The starting design is a 66-residue, three-helix minibinder against dephospho-CoA kinase from Carboxydothermus hydrogenoformans.

Target sequence: MLVLPIIGLTGGIASGKSTVSRILQELGFAIIDADRIARDILTPGHPAYQKVIDTFGKNILTEDGQIDRAKLGKIVFGNREKLLVLNSITHPEVLKEIRKKIKELTSSGIDWIVLDIPLLFEAKMTSLVDEIWVVYVPEEEQLKRLMARNGFSRDEALARIRAQMPLEEKVKLADVVIDNSGSIESTREQILTILQKWKWKDWSKK

Starting binder: MEELLDRMKELMIEYIDTGDEKVLFKIYKIIGEIKEAIQKSSDEELIELFIILMLLFYNFMGGIRD

Binder helices 1 and 3 close around target F77, and helix 3 also covers the nonpolar target residues L72, L83 and L86. Helix 2 lies along a second patch, from target D155 to Q164. The structures described here, and every gain, loss or lack of change, are computed estimates rather than measurements. Each trial mutates the template, meaning the best design so far.

## Trial 1

E to Q at position 2, Y to F at position 28 and R to F at position 65 are together predicted to be helpful. In the binder's tail, R65 sits near the equally positive target R39, whereas F65 lies against target A163 and Q164 and hydrogen bonds to Q164 through its backbone. Position 2 still only grazes target R80, and position 28 keeps its partners. Trading repulsion for packing is a plausible cause, though the mutations are not separated here. All three enter the template.

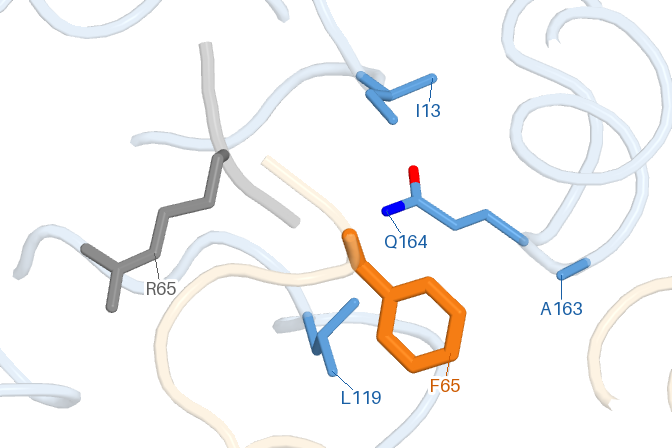
R to F at position 65, old binder overlaid on the new pose, with the old side chain gray, the new one orange and target I13, L119, A163 and Q164 blue. Each close-up shows one of several predicted models, with close polar atoms joined by dashes; only those that persist from model to model count as bonds in the text.

## Trial 2

F to S at position 65 is predicted to bind worse. Serine finds a hydrogen bond to target R149 but gives up the contacts with target A163 and Q164. This suggests that a large nonpolar group is worth more here than a small polar one, and F65 stays.

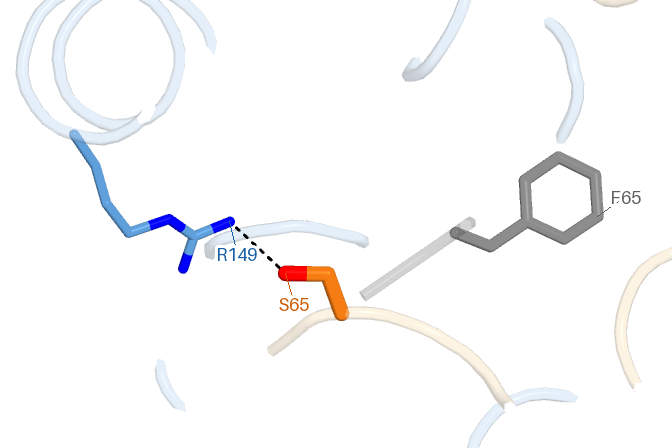
F to S at position 65 near target R149, old binder overlaid on the new pose.

## Trial 3

F to D at position 60 brings a large predicted loss. From helix 3, the phenylalanine nestles among target R69, L72, G73, F77 and L86; with aspartate, the binder cannot be placed reliably. A short, charged side chain probably leaves this largely nonpolar pocket unfilled and is costly to remove from water. The template stands.

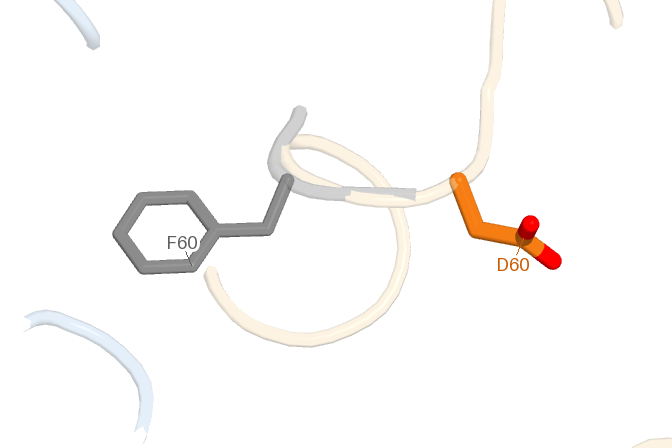
F to D at position 60, old binder overlaid on the new pose, with no target residue near enough to draw.

## Trial 4

D to N at position 66 is predicted to be harmless, with no gain. The binder's last residue hydrogen bonds to target R149 through its backbone in both versions, which may be why removing the side-chain charge matters little. D66 is kept.

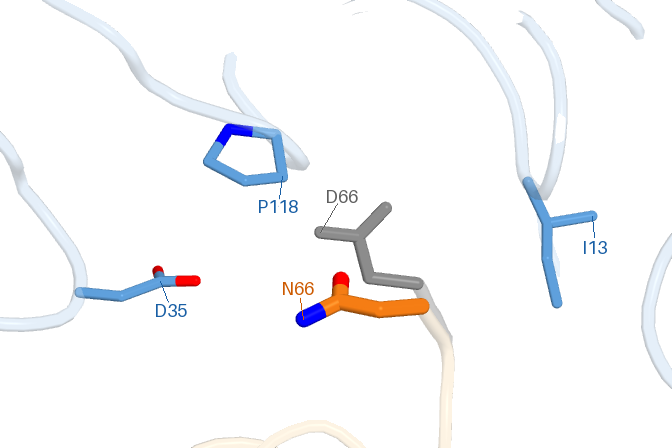
D to N at position 66 beside target I13, D35 and P118.

## Trial 5

K to V at position 35 scores level with the template and is not adopted. The helix 2 lysine donates hydrogen bonds to the backbone of target R162 and Q164, while the shorter valine only brushes the target stretch from R162 to M165. Those bonds seem to add little, although new helix 3 contacts with target E122 and A38 may compensate.

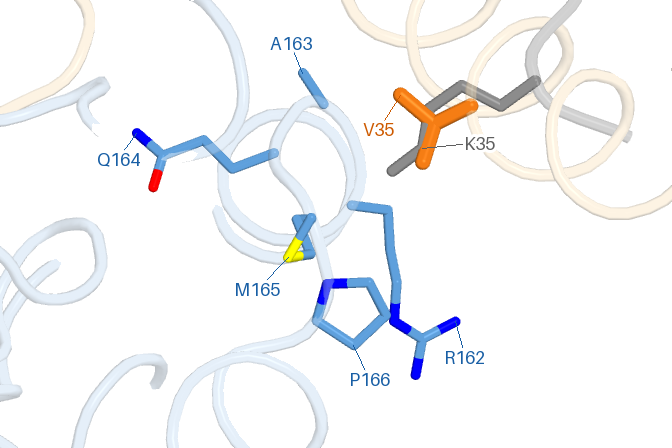
K to V at position 35 facing target residues R162 to P166.

## Trial 6

F to N at position 25 is computed to be neutral. On helix 2, the ring rests against target D155, E156 and A159. Asparagine covers less of that surface but hydrogen bonds to target E156 and R160, so this charged patch appears to accept either kind of contact. F25 remains.

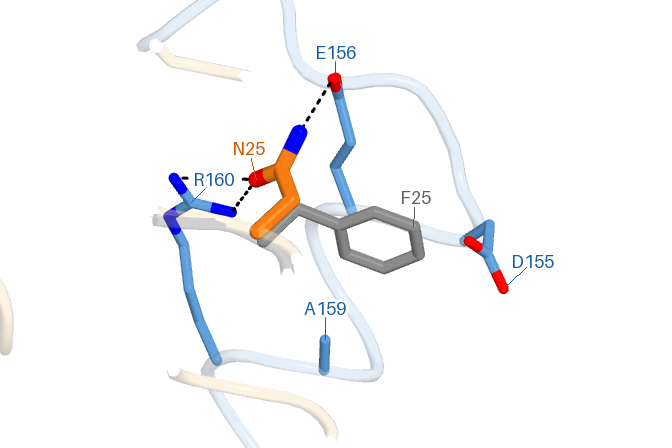
F to N at position 25 with target D155, E156, A159 and R160.

## Trial 7

F to D at position 28, F to I at position 57 and F to W at position 65 together score far below the template and are discarded. The contacts do not readily explain this: all three positions keep their partners, and binder D28 even adds a salt bridge to target R160. Burying a charge against target A159 and A163 could be costly, and binder F25 loses its hold on target D155 and A159, but no single mutation can be blamed.

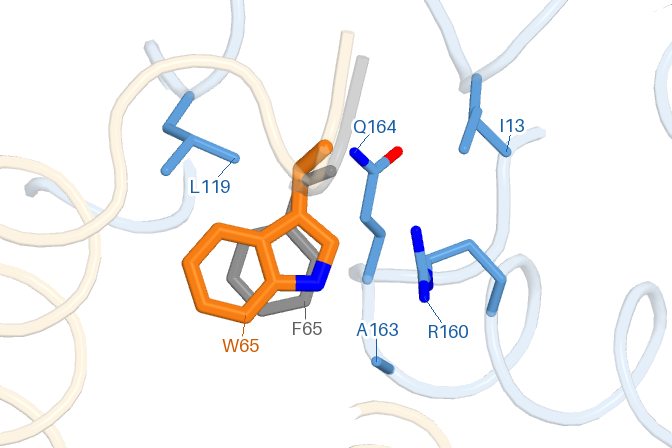
F to W at position 65 among target I13, L119, R160, A163 and Q164.

## Trial 8

Y to D at position 58 gives a slight predicted gain. The helix 3 tyrosine hydrogen bonds to target D35 and touches target L119; aspartate loses both interactions and puts a negative charge near that same acid. Binder K35 regains contact with target A163, but the contacts offer no clear reason for the gain. D58 joins the template.

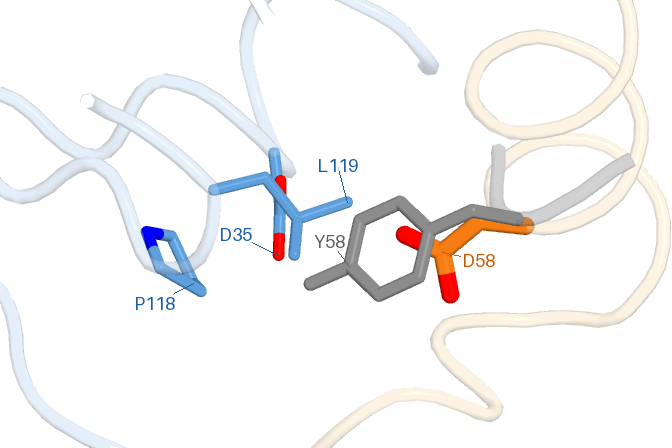
Y to D at position 58 near target D35, P118 and L119.

## Trial 9

F to Q at position 25, L to F at position 56 and D to Q at position 66 leave predicted binding about the same. Binder Q25 exchanges some packing for a hydrogen bond to target R160. Binder F56 keeps the leucine's contacts with target F77, L83 and L86 and also reaches N87. At position 66, a hydrogen bond to target D35 replaces a like-charge pairing. These effects may be small or may cancel, and none is carried forward.

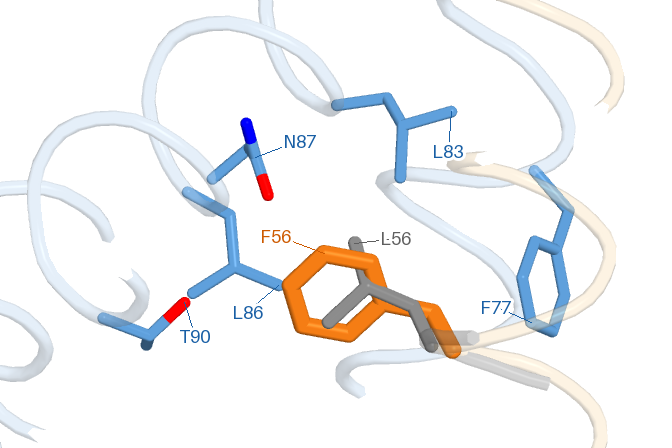
L to F at position 56 with target F77, L83, L86, N87 and T90.

## Trial 10

L to V at position 55 makes little predicted difference. The smaller helix 3 side chain still meets target A123 but falls short of target L119, which binder D58 now touches, perhaps making up for it. The template keeps L55.

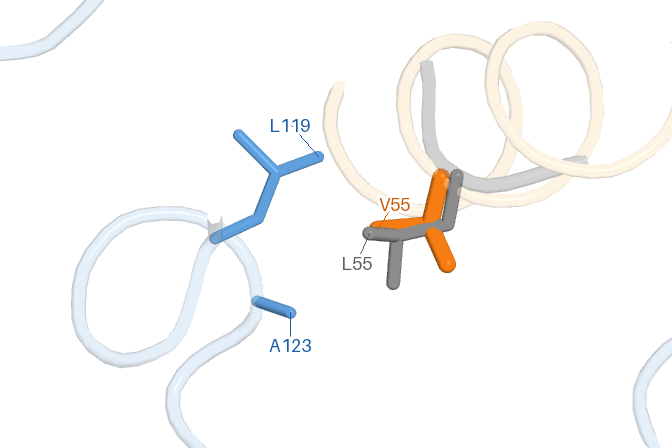
L to V at position 55 beside target L119 and A123.

## Trial 11

I to M at position 52 is computed to be slightly unfavorable. Both side chains reach target N87 from helix 3, but methionine leans on target L84 in place of L83. Binder L56 also loses target L83, and binder F60 loses target F77 and L86. The longer side chain may unsettle packing further along the helix. I52 stays.

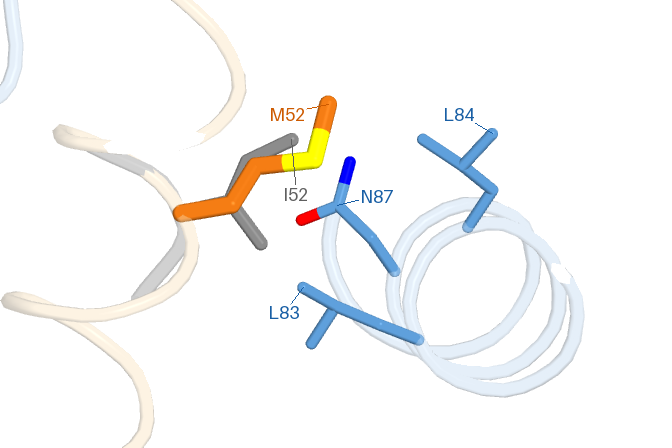
I to M at position 52 with target L83, L84 and N87.

## Trial 12

K to T at position 29, I to H at position 52 and L to A at position 53 are predicted to be harmless as a set. Binder T29 now only skims target A159, and binder A53 hardly reaches target F77 and L83. Binder H52 leaves target L83 but hydrogen bonds to target N87. That bond and new packing by binder K9, I13 and L49 may offset the losses. The template is unchanged.

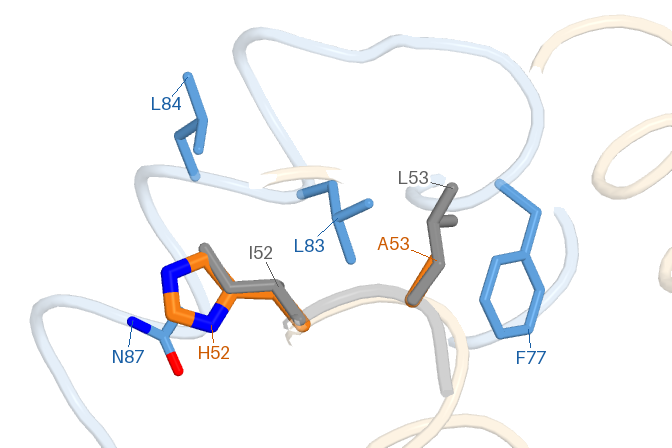
I to H at position 52 and L to A at position 53 near target F77, L83, L84 and N87.

## Trial 13

With I to L at position 52, N to D at position 59 and D to Q at position 66, the design scores on a par with the template. Binder L52 adds target L84 to the isoleucine's partners. Position 59 turns a hydrogen bond with target R69 into a salt bridge but leaves target A38. Binder Q66 sheds the charge near target D35 and hydrogen bonds to target R149 and the backbone of target A14. The tidier charge pairing brings no net benefit, and the set is dropped.

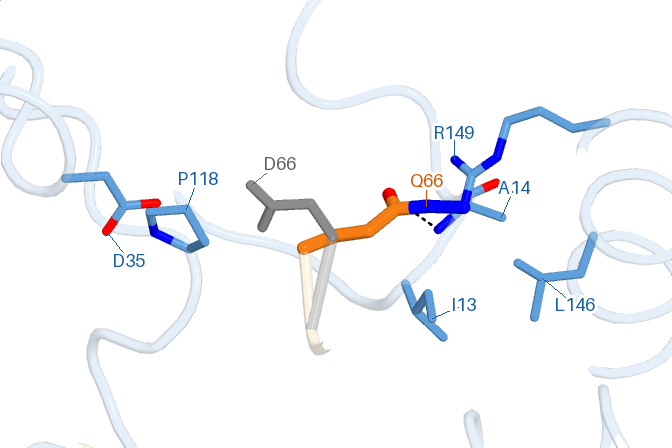
D to Q at position 66 among target I13, A14, D35 and R149.

## Trial 14

I to Y at position 13, F to I at position 28 and F to M at position 60 are jointly predicted to be harmful. On helix 1, binder Y13 leaves target F77 and hydrogen bonds to the backbone of target K74 and G78. Binder I28 loses target A163, and binder M60 loses target G73 and L86. Thinner nonpolar packing is a likely cause, though each mutation's share is unknown. None is kept.

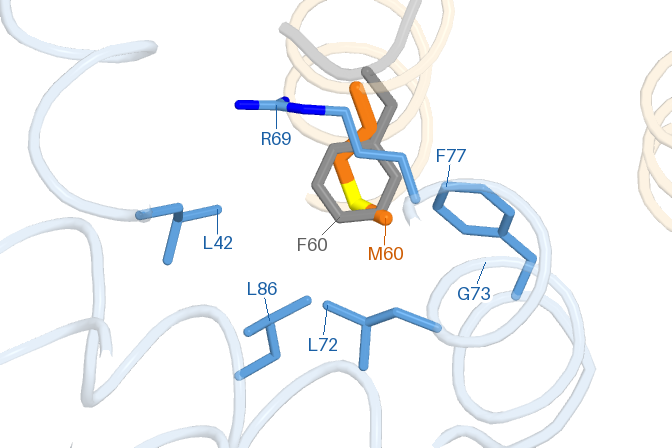
F to M at position 60 with target R69, L72, G73, F77 and L86.

## Trial 15

F to D at position 60, now on the template carrying D58, is predicted to bind far worse. The ring that fills the pocket around target L72, F77 and L86 is gone, and again no dependable binding position emerges. Both backgrounds point to a need for nonpolar bulk here, and F60 is retained.

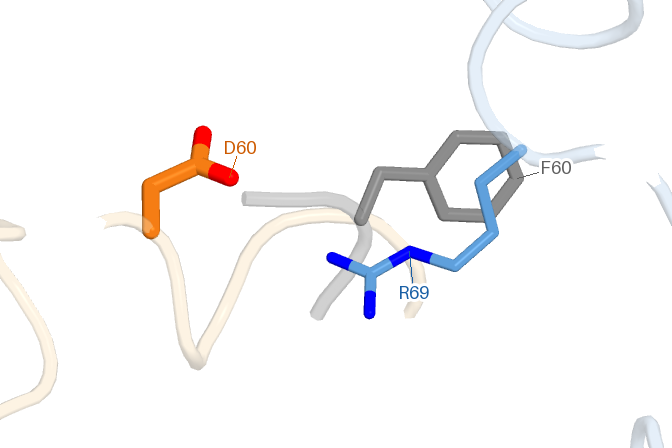
F to D at position 60 near target R69, old binder overlaid on the new pose.

## Trial 16

K to M at position 35 is computed to be favorable. Lysine touches target A163 and hydrogen bonds to the neighboring backbone, whereas methionine settles against target Q164 and M165. Since the short valine makes no difference in trial 5, the gain probably needs a side chain that is both nonpolar and long enough to reach. M35 enters the template.

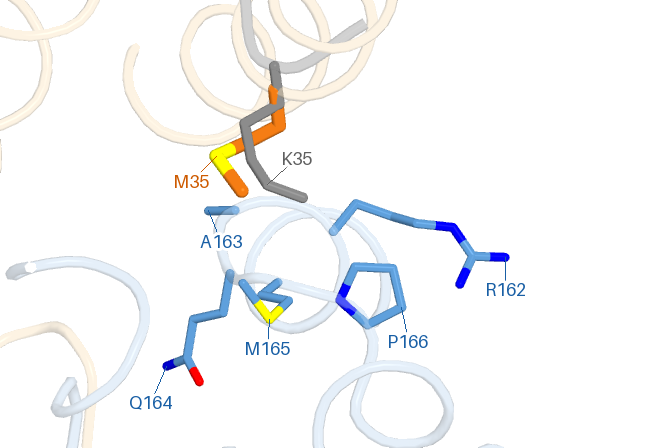
K to M at position 35 facing target residues R162 to P166.

## Trial 17

I to M at position 52, this time alongside M35, scores slightly below the template and is set aside. As in trial 11, contact shifts from target L83 to L84, and binder L56 and F60 lose part of their packing. The repeat supports the idea that methionine disturbs the seating of helix 3.

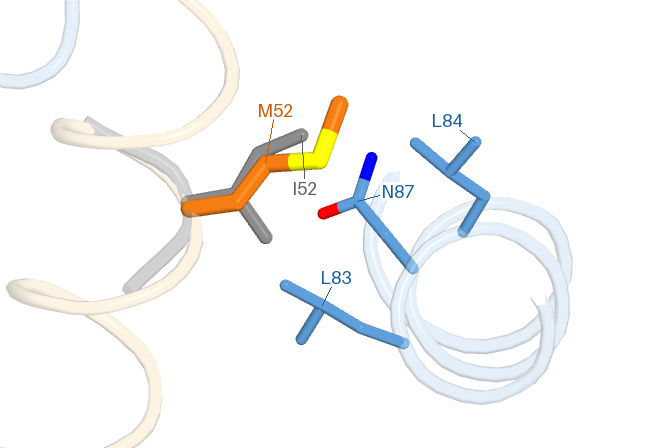
I to M at position 52 beside target L83, L84 and N87.

## Trial 18

I to V at position 13 yields neither a predicted gain nor a loss. Both side chains rest on target F77, so the smaller branched residue seems sufficient. The template keeps its isoleucine.

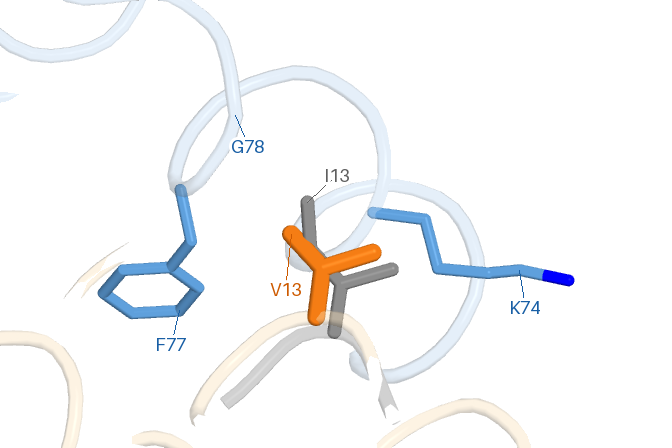
I to V at position 13 with target K74, F77 and G78.

## The final design

The best design is the template from trial 16: MQELLDRMKELMIEYIDTGDEKVLFKIFKIIGEIMEAIQKSSDEELIELFIILMLLFDNFMGGIFD

It carries E to Q at position 2, Y to F at position 28, K to M at position 35, Y to D at position 58 and R to F at position 65. It is predicted to bind far better than the start, and its interface is modelled with confidence.

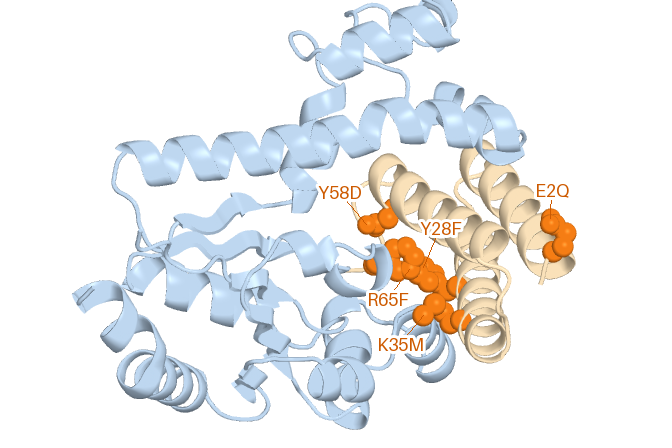
The final complex, with the target pale blue, the binder pale orange and side chains that differ from the start as orange spheres.

## What this target wants

The predictions favor nonpolar coverage of the surface around target F77. Binder F60 is the clearest anchor, with I13, I16, L53, L56 and F57 gathered around the same target ring. On the second patch, they favor a long nonpolar side chain at binder position 35, reaching target Q164 and M165. In the tail, phenylalanine at position 65 scores above serine and ends up against target L119. Keeping binder F28 over target A159, R160 and A163 looks prudent, although it is only ever changed alongside other mutations.

Binder positions 25 and 66 tolerate neutral polar residues, and positions 13 and 55 tolerate valine. Aspartate is slightly favored over tyrosine at position 58, for no evident reason. The predictions argue most strongly against aspartate at position 60 and the combination of D28, I57 and W65, plainly against the combination of Y13, I28 and M60, and mildly against methionine at position 52. Added hydrogen bonds and salt bridges do not reliably improve predicted binding, so they are a poor reason to give up well-fitted nonpolar packing.